Side-chain substitutions in a minibinder for a rubrerythrin domain protein

The target is a rubrerythrin diiron-binding domain-containing protein from Thermocladium.

Target sequence: MDNIGTLEDNILIILKDGEYIEGEAALLYGELSNRASDPLVKTVFQIIYHDSLKHKDVLTLVEDLLINTVRMRANIESVISQRRNLDAMVSQMMEIIKDVRNNMRGPIGTRELKDIAKKLERLEDIEETQLTSYEFLSSAIPTSADPRVQVTQVLIQSIINDEKNHKDLLEKIISL

Starting minibinder sequence: MREQLESVEKEFDRMVEAGDLRVIPLLELLMEIKGIKFNAKGEGDTELAAYADELEDRVHAAKMEARKREAAASQ

Co-folded model of the target and the binder:
């Protein structure tokens, strides 16, 4: 069987990975919020939890638009390269999540929080990379072809900005 | 990974000197840089991660300028 797949096949994998990443992030941050005792730390995790749910919903909408315009003129080699990179990051994401859950077996004190936040920053880096793939895909569609592409690009950029804010928040709470 | 990042920087510098800064090629460079930065952090290579982060900032800024220019051209 051909392992390369079509342009559409590789795009669908990128989109599936994106939904999966945000969904798993939401579950993890929800768990972290429940386990955190410091009110500021709990609030930061709650903010990121709710943002991750919002991001998953937005990515679902973006996927529907991109699927409907599957005849994109993106370079298949570039798409395959991005899909492979993202697949590798998804595999590492699952190890990161497992490590964080192992650190949640007991109380989350200051030292545990520092270790957890460092790992969560790597998760946010994965999310930014995934969103850069979405930006790439939406940029391959001419805006003259569909005005909804411009709205989609703004939505993707909004999510990217949220992920950068999450990293800043995580860096701030480890200073407490 | 360092050789790969240096190659990306050389390609970016060529694009700047040529005045050939377009959104899609810059996004391809950003994807490569982000992958290298992620792996460098995972290996504890703080010097390589900092280098990647600095290059990412430069390429990101160029991408934002290119996006504004391309949006204006499509009006």
């Amino acid at each position: 069987m051909d392992n390369i797949g079509t342009l559409e096949d590789n795009i669908l994998i990128i989109l599936k990975d994106g939904e999966y990443i945000e969904g798993e992030a939401a579950l993890l941050y929800g768990e972290l919020s429940n386990r955190a005792s410091d009110p500021l730390v709990k609030t930061v995790f709650q903010i990121i939890y709710h943002d991750s749910l919002k991001h998953k919903d937005v990515l679902t909408l973006v996927e529907d638009l991109l699927i409907n315009t599957v005849r994109m003129r993106a370079n298949i080699e570039s798409v395959i390269s991005q899909r492979r990179n993202l697949d590798a990051m998804v595999s590492q994401m699952m190890e990161i999540i497992k490590d964080v859950r192992n650190n949640m077996r007991g109380p989350i004190g200051t030292r545990e929080l520092k270790d957890i936040a460092k790992k969560l920053e790597r998760l946010e880096d994965i999310e930014e990379t995934q969103l850069t793939s979405y930006e790439f895909l939406s940029s391959a569609i001419p805006t003259s072809a569909d005005p909804r592409v411009q709205v989609t690009q703004v939505l993707i950029q909004s999510i990217i900005n949220d992920e950068k804010n999450h990293k800043d928040l995580l860096e701030k709470i480890i200073s407490l | 990974m360092r050789e790969q990042l240096e190659s990306v920087e050389k390609e970016f510098d060529r694009m700047v000197e040529a005045g050939d800064l377009r959104v899609i090629p810059l996004l391809e460079l950003l994807m490569e840089i982000k992958g290298i930065k992620f792996n460098a952090k995972g290996e504890g290579d703080t010097e390589l991660a900092a280098y990647a982060d600095e290059l990412e900032d430069r390429v990101h800024a160029a991408k934002m300028e290119a996006r504004k220019r391309e949006a204006a051209a499509s009006q």

All structures here are modelled, so every effect on binding should be read as a prediction rather than a measurement.

The first variant carries I24L in helix 2 of the binder, where the isoleucine lies against target residues F136, S139 and A140. It ranks higher than the starting design. Leucine touches the same residues, while binder R67 stops packing against target E135, so the contacts do not explain the gain. Leucine's shape may simply fit better. This variant becomes the template, the best design so far, on which further substitutions are made and judged.

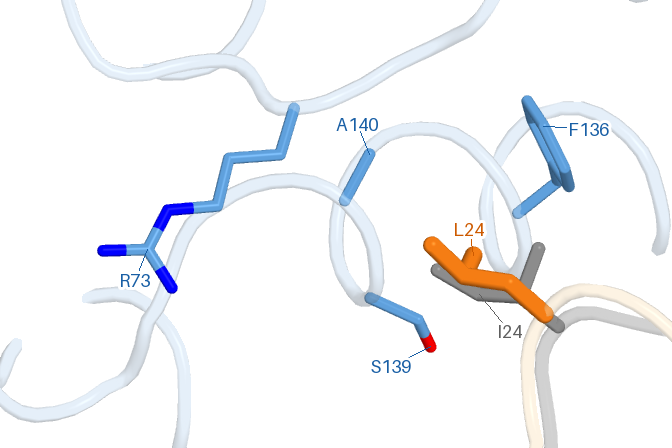
I24L beside target F136, S139 and A140, with the old side chain in gray, the new one in orange and target residues in blue. Only one of the repeated predictions is pictured each time, with dashes for its possible hydrogen bonds; the description keeps to bonds found in a majority of the models.

In helix 3, K63D replaces a lysine that rests on target E135 and forms a salt bridge with it. The modelled interaction gets much weaker. Aspartate puts a negative charge beside E135, and binder E28 also loses its packing against target S78. Turning an attraction into a repulsion is the likely cause.

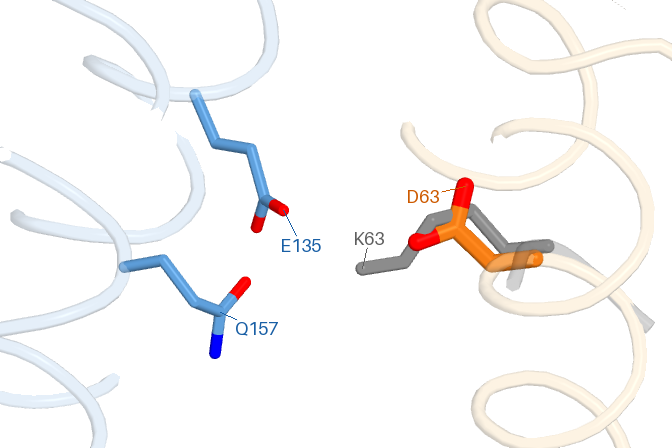
K63D with target E135 and Q157.

E28Y changes a helix 2 glutamate that hydrogen-bonds to target S78 and lies against both S78 and F136. This variant ranks far lower than the template. Tyrosine touches target S78 and S81 but gives up the hydrogen bond and the contact with F136. Losing hold of that aromatic ring may be part of the cost.

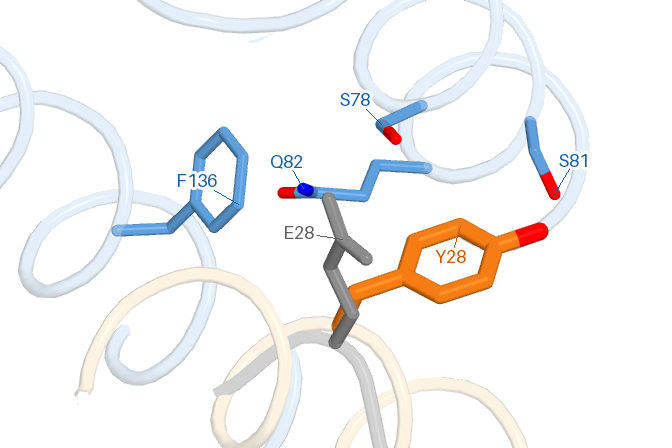
E28Y near target S78, S81, Q82 and F136.

Next door, binder L27 contacts target E135 and F136, and L27Y puts a ring in its place. The substitution is predicted to destabilize the complex severely. The variant cannot be placed reliably on the target, so its contacts are unknown. Perhaps tyrosine is too bulky for the space leucine fills.

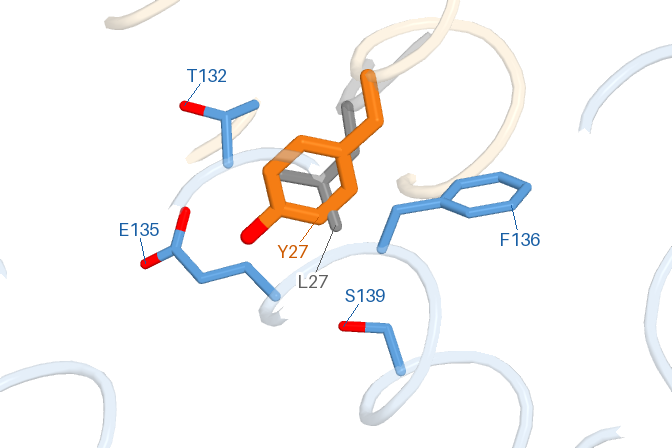
L27Y with target T132, E135, F136 and S139.

F38W enlarges a helix 2 ring that nestles among target M89, Q92, R122 and I126. The variant ranks far below the template. Tryptophan keeps M89, Q92 and I126, reaches target A88 and hydrogen-bonds to Q92, but it leaves R122. Elsewhere, binder M31 picks up a contact with target F136. The larger ring probably sits less comfortably in this pocket, despite the added contacts.

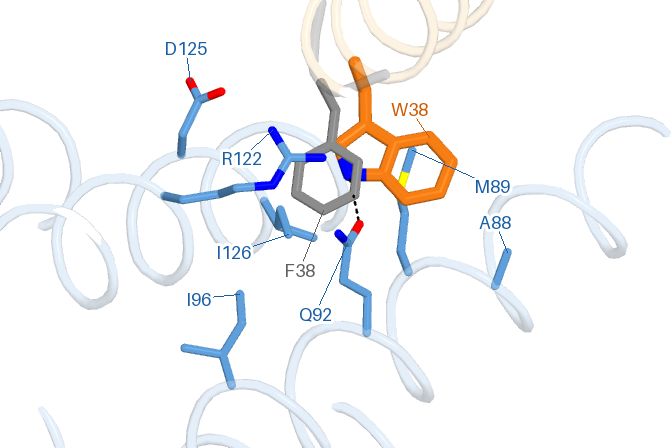
F38W among target A88, M89, Q92, R122 and I126.

K63P puts proline in place of the helix 3 lysine that pairs with target E135. Binding is predicted to weaken greatly, and no trustworthy bound arrangement emerges. Proline cannot form the salt bridge and lacks the backbone amide hydrogen that a helix uses, so both the charge pair and the helix may suffer.

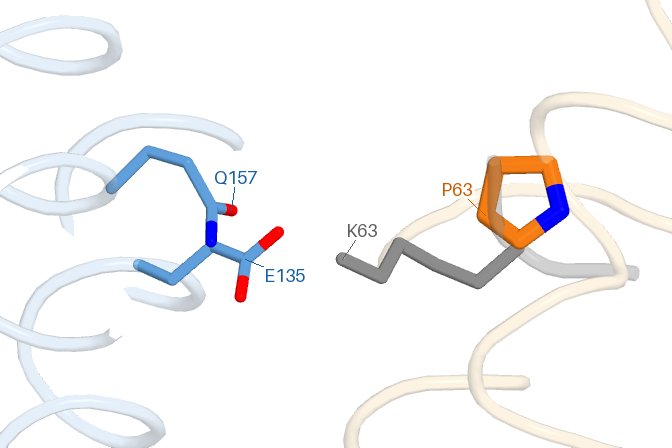
K63P, laid onto the template's pose, with target E135 and Q157.

Near the end of helix 3, S74G removes a serine side chain that has no consistent contact with the target. The variant ranks about level with the template. Glycine makes no lasting contact either, which probably explains the indifference. The template keeps serine.

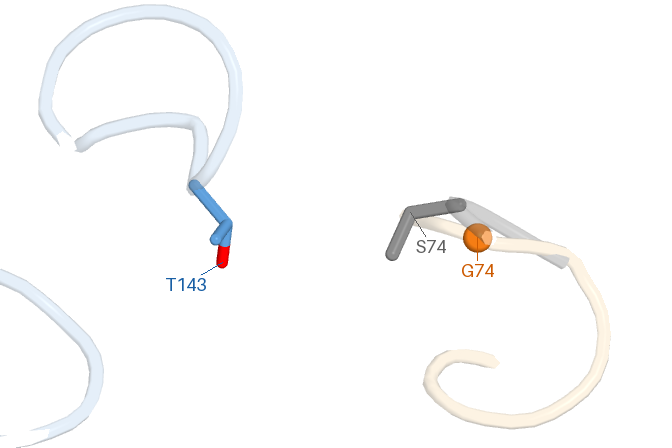
S74G with target T143.

M31F lies in the middle of helix 2, where methionine meets target Q82, T129, T132 and S133. It is predicted to strengthen binding. Phenylalanine keeps Q82, T129 and T132, leaves S133, and reaches N85 and L86. The broad, rigid ring probably fills the space between the target helices better and covers the nonpolar side chain of L86. The template now carries both I24L and M31F.

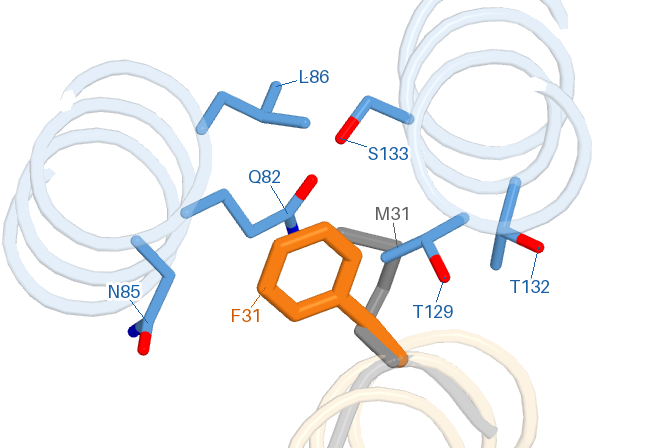
M31F among target Q82, N85, L86, T129, T132 and S133.

L24F places the same ring where the binder's leucine sits on target F136, S139 and A140. The variant ranks far lower. Phenylalanine touches the same residues, but farther along the helix, binder F38 loses a backbone hydrogen bond to target R122 that the current template has. The local contacts offer no explanation, though the larger side chain may shift the helix.

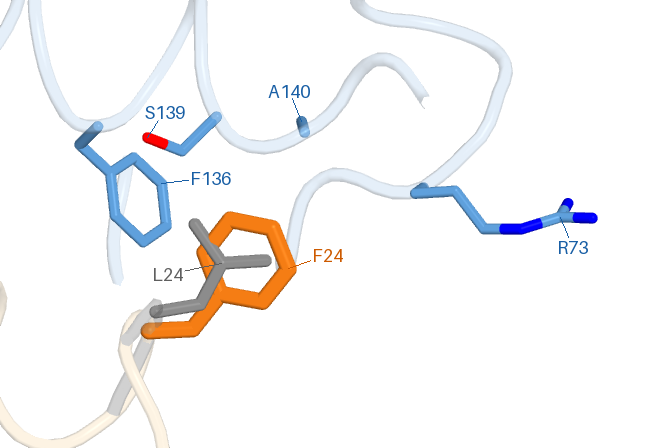
L24F beside target F136, S139 and A140.

F38Y adds a hydroxyl to the helix 2 phenylalanine that lies among target M89, Q92, R122 and I126. A large destabilization of the complex is predicted. Tyrosine retains M89, I126 and the backbone hydrogen bond to R122, touches T129, and hydrogen-bonds to Q92, but it no longer packs against Q92 or R122. As with tryptophan, a new hydrogen bond seems a poor trade for the fit of the plain ring.

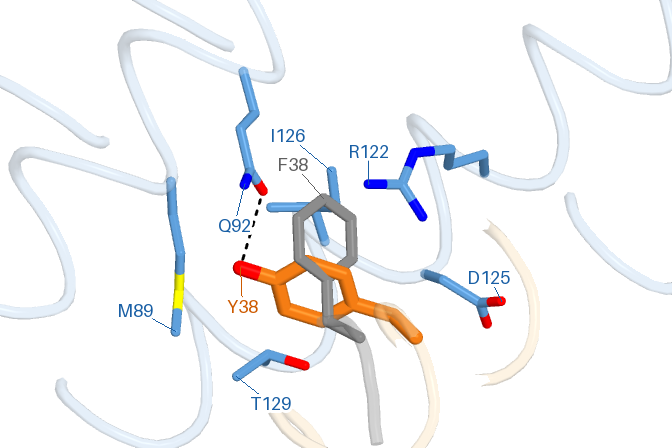
F38Y with target M89, Q92, R122, I126 and T129.

F31T puts a small polar residue in place of the ring that spans target Q82, N85, L86, T129 and T132. The modelled interaction gets weaker. Threonine reaches only Q82 and T132. It likely leaves part of the site unfilled, which agrees with the gain when phenylalanine replaces methionine.

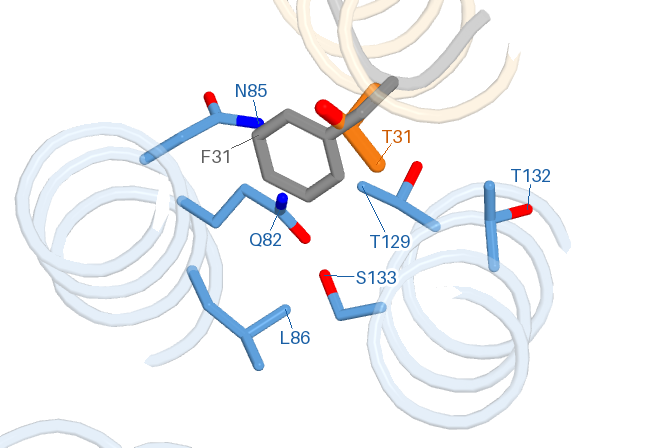
F31T among target Q82, N85, L86, T129 and T132.

E28F replaces the glutamate that, in the current template, leans on target S78 and F136 without a hydrogen bond. Predicted binding is essentially unchanged, and the template keeps glutamate. Phenylalanine holds both contacts and adds target S81 and Q82, while binder F31 loses touch with target T132, so gains and losses may cancel. Unlike tyrosine, this ring stays on F136, which could explain the difference, although the two are judged on different templates.

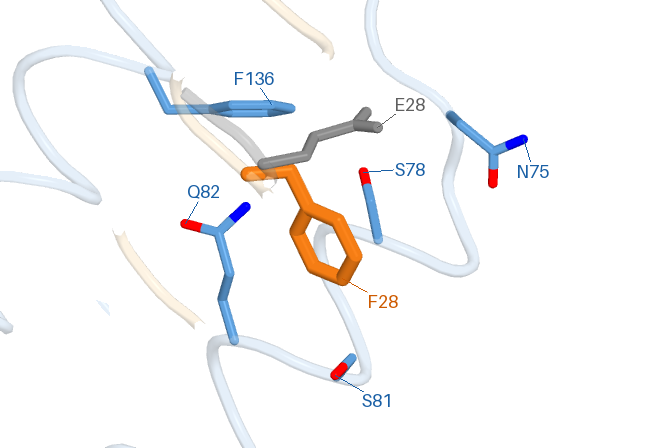
E28F near target S78, S81, Q82 and F136.

K41E reverses the charge of a helix 2 lysine that forms a salt bridge with target D125. It is predicted to weaken binding sharply. The modelled placement is too uncertain to show contacts, but glutamate cannot make that salt bridge and would probably repel D125.

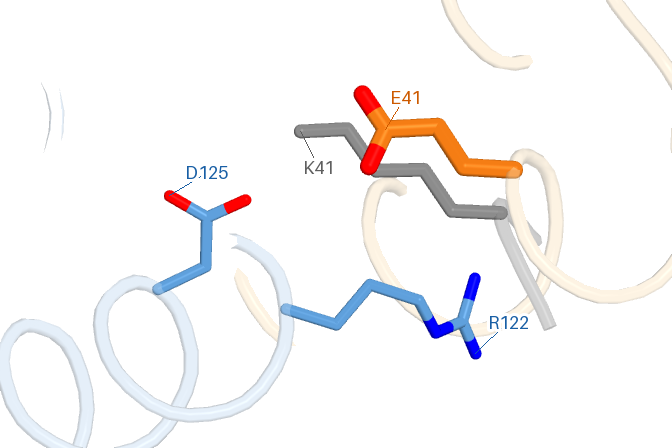
K41E with target R122 and D125.

L24D exchanges the leucine on target F136, S139 and A140 for a short acidic side chain. The modelled interaction becomes far weaker. Aspartate hydrogen-bonds to S139 but loses all of leucine's packing, and binder R67 loses its own hydrogen bond to S139. A charged group is costly to draw out of water, and this largely nonpolar patch probably offers too little in return.

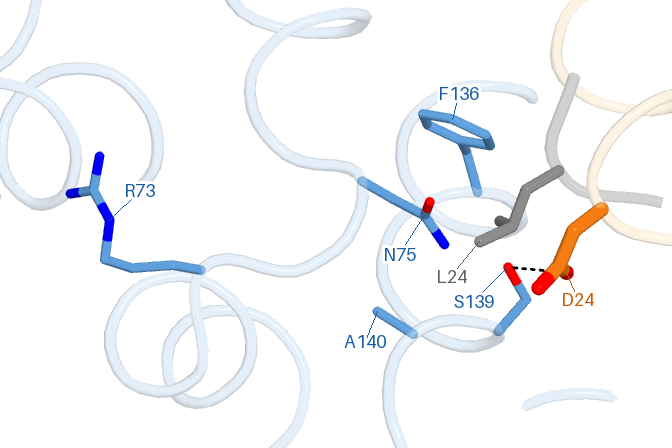
L24D beside target F136, S139 and A140.

E28L brings a nonpolar side chain to the spot where glutamate touches target S78 and F136. The variant ranks about the same as the template and is not carried forward. Leucine meets the same residues, which suggests that the packing here matters more than the charge.

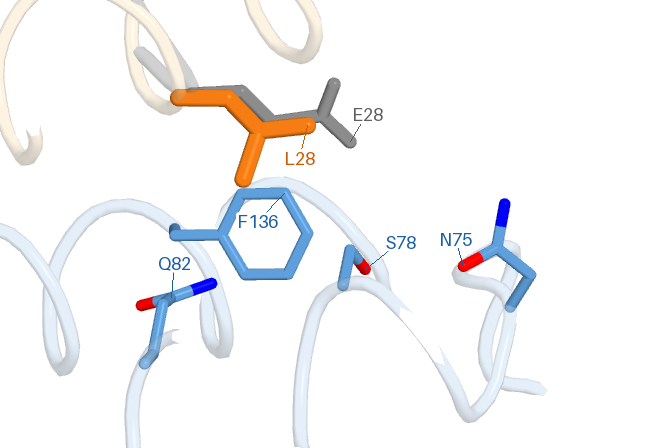
E28L near target S78, Q82 and F136.

K41P swaps proline for the lysine paired with target D125. It is predicted to destabilize the complex greatly. Proline makes no persistent contact with the target. Loss of the salt bridge is a likely cause shared with K41E, and proline may also distort helix 2.

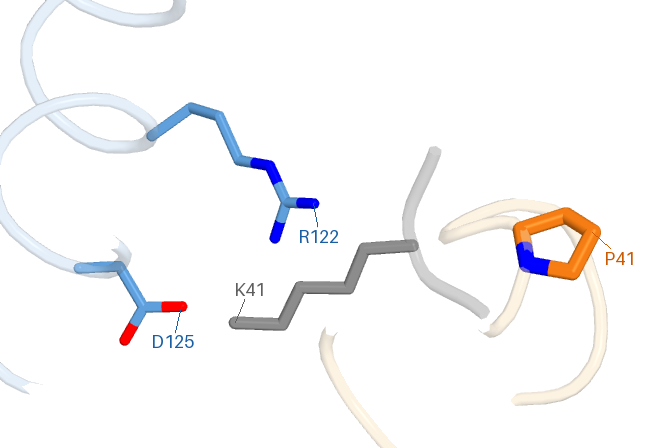
K41P with target R122 and D125.

G42E adds a side chain at the next position of helix 2, where glycine only grazes target R122. The variant ranks far lower than the template. No dependable bound structure results, so contacts cannot explain the drop. Although glutamate could in principle pair with arginine, the position may lack room for it or may need a backbone shape that glycine adopts more easily.

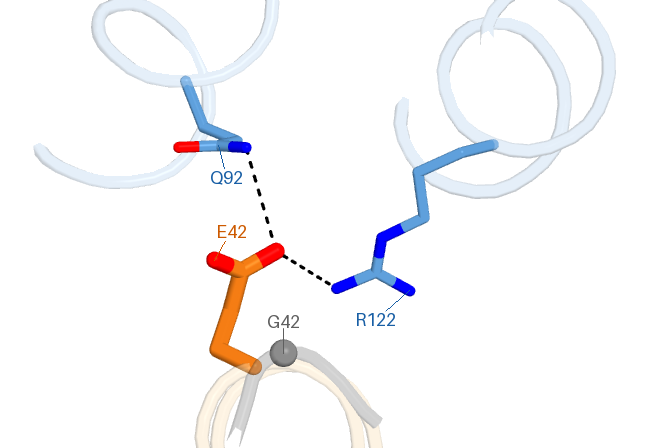
G42E with target Q92 and R122.

The best design overall is the template carrying I24L and M31F. It ranks far higher than the starting design, and its interface is modelled with confidence.

Final minibinder sequence: MREQLESVEKEFDRMVEAGDLRVLPLLELLFEIKGIKFNAKGEGDTELAAYADELEDRVHAAKMEARKREAAASQ

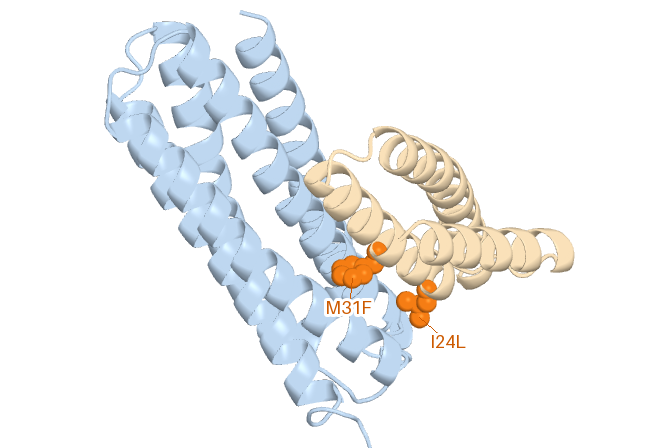
The whole final complex, with the target in pale blue, the binder in pale orange and the side chains from I24L and M31F as orange spheres.

Against this target, the predictions favor a row of closely fitted nonpolar side chains along binder helix 2. Leucine does best of the residues tried at position 24, on target F136, S139 and A140, and at position 27, on target E135 and F136. Phenylalanine is favored at position 31, where it stretches from target Q82, N85 and L86 to T129 and T132, and at position 38, among target M89, Q92, R122 and I126. Position 28 accepts glutamate, leucine or phenylalanine, all of which stay in contact with target F136.

Around that row, the predictions favor positive side chains facing the target's acidic residues, with binder K41 on target D125 and binder K63 on target E135. Binder K34 and R67 also form modelled salt bridges, with target E128 and E135 respectively, though no variant tests them. The predictions disfavor acidic residues or proline at positions 41 and 63, phenylalanine or aspartate at 24, tyrosine at 27 or 28, a small residue such as threonine at 31, rings larger than phenylalanine at 38, and glutamate in place of G42.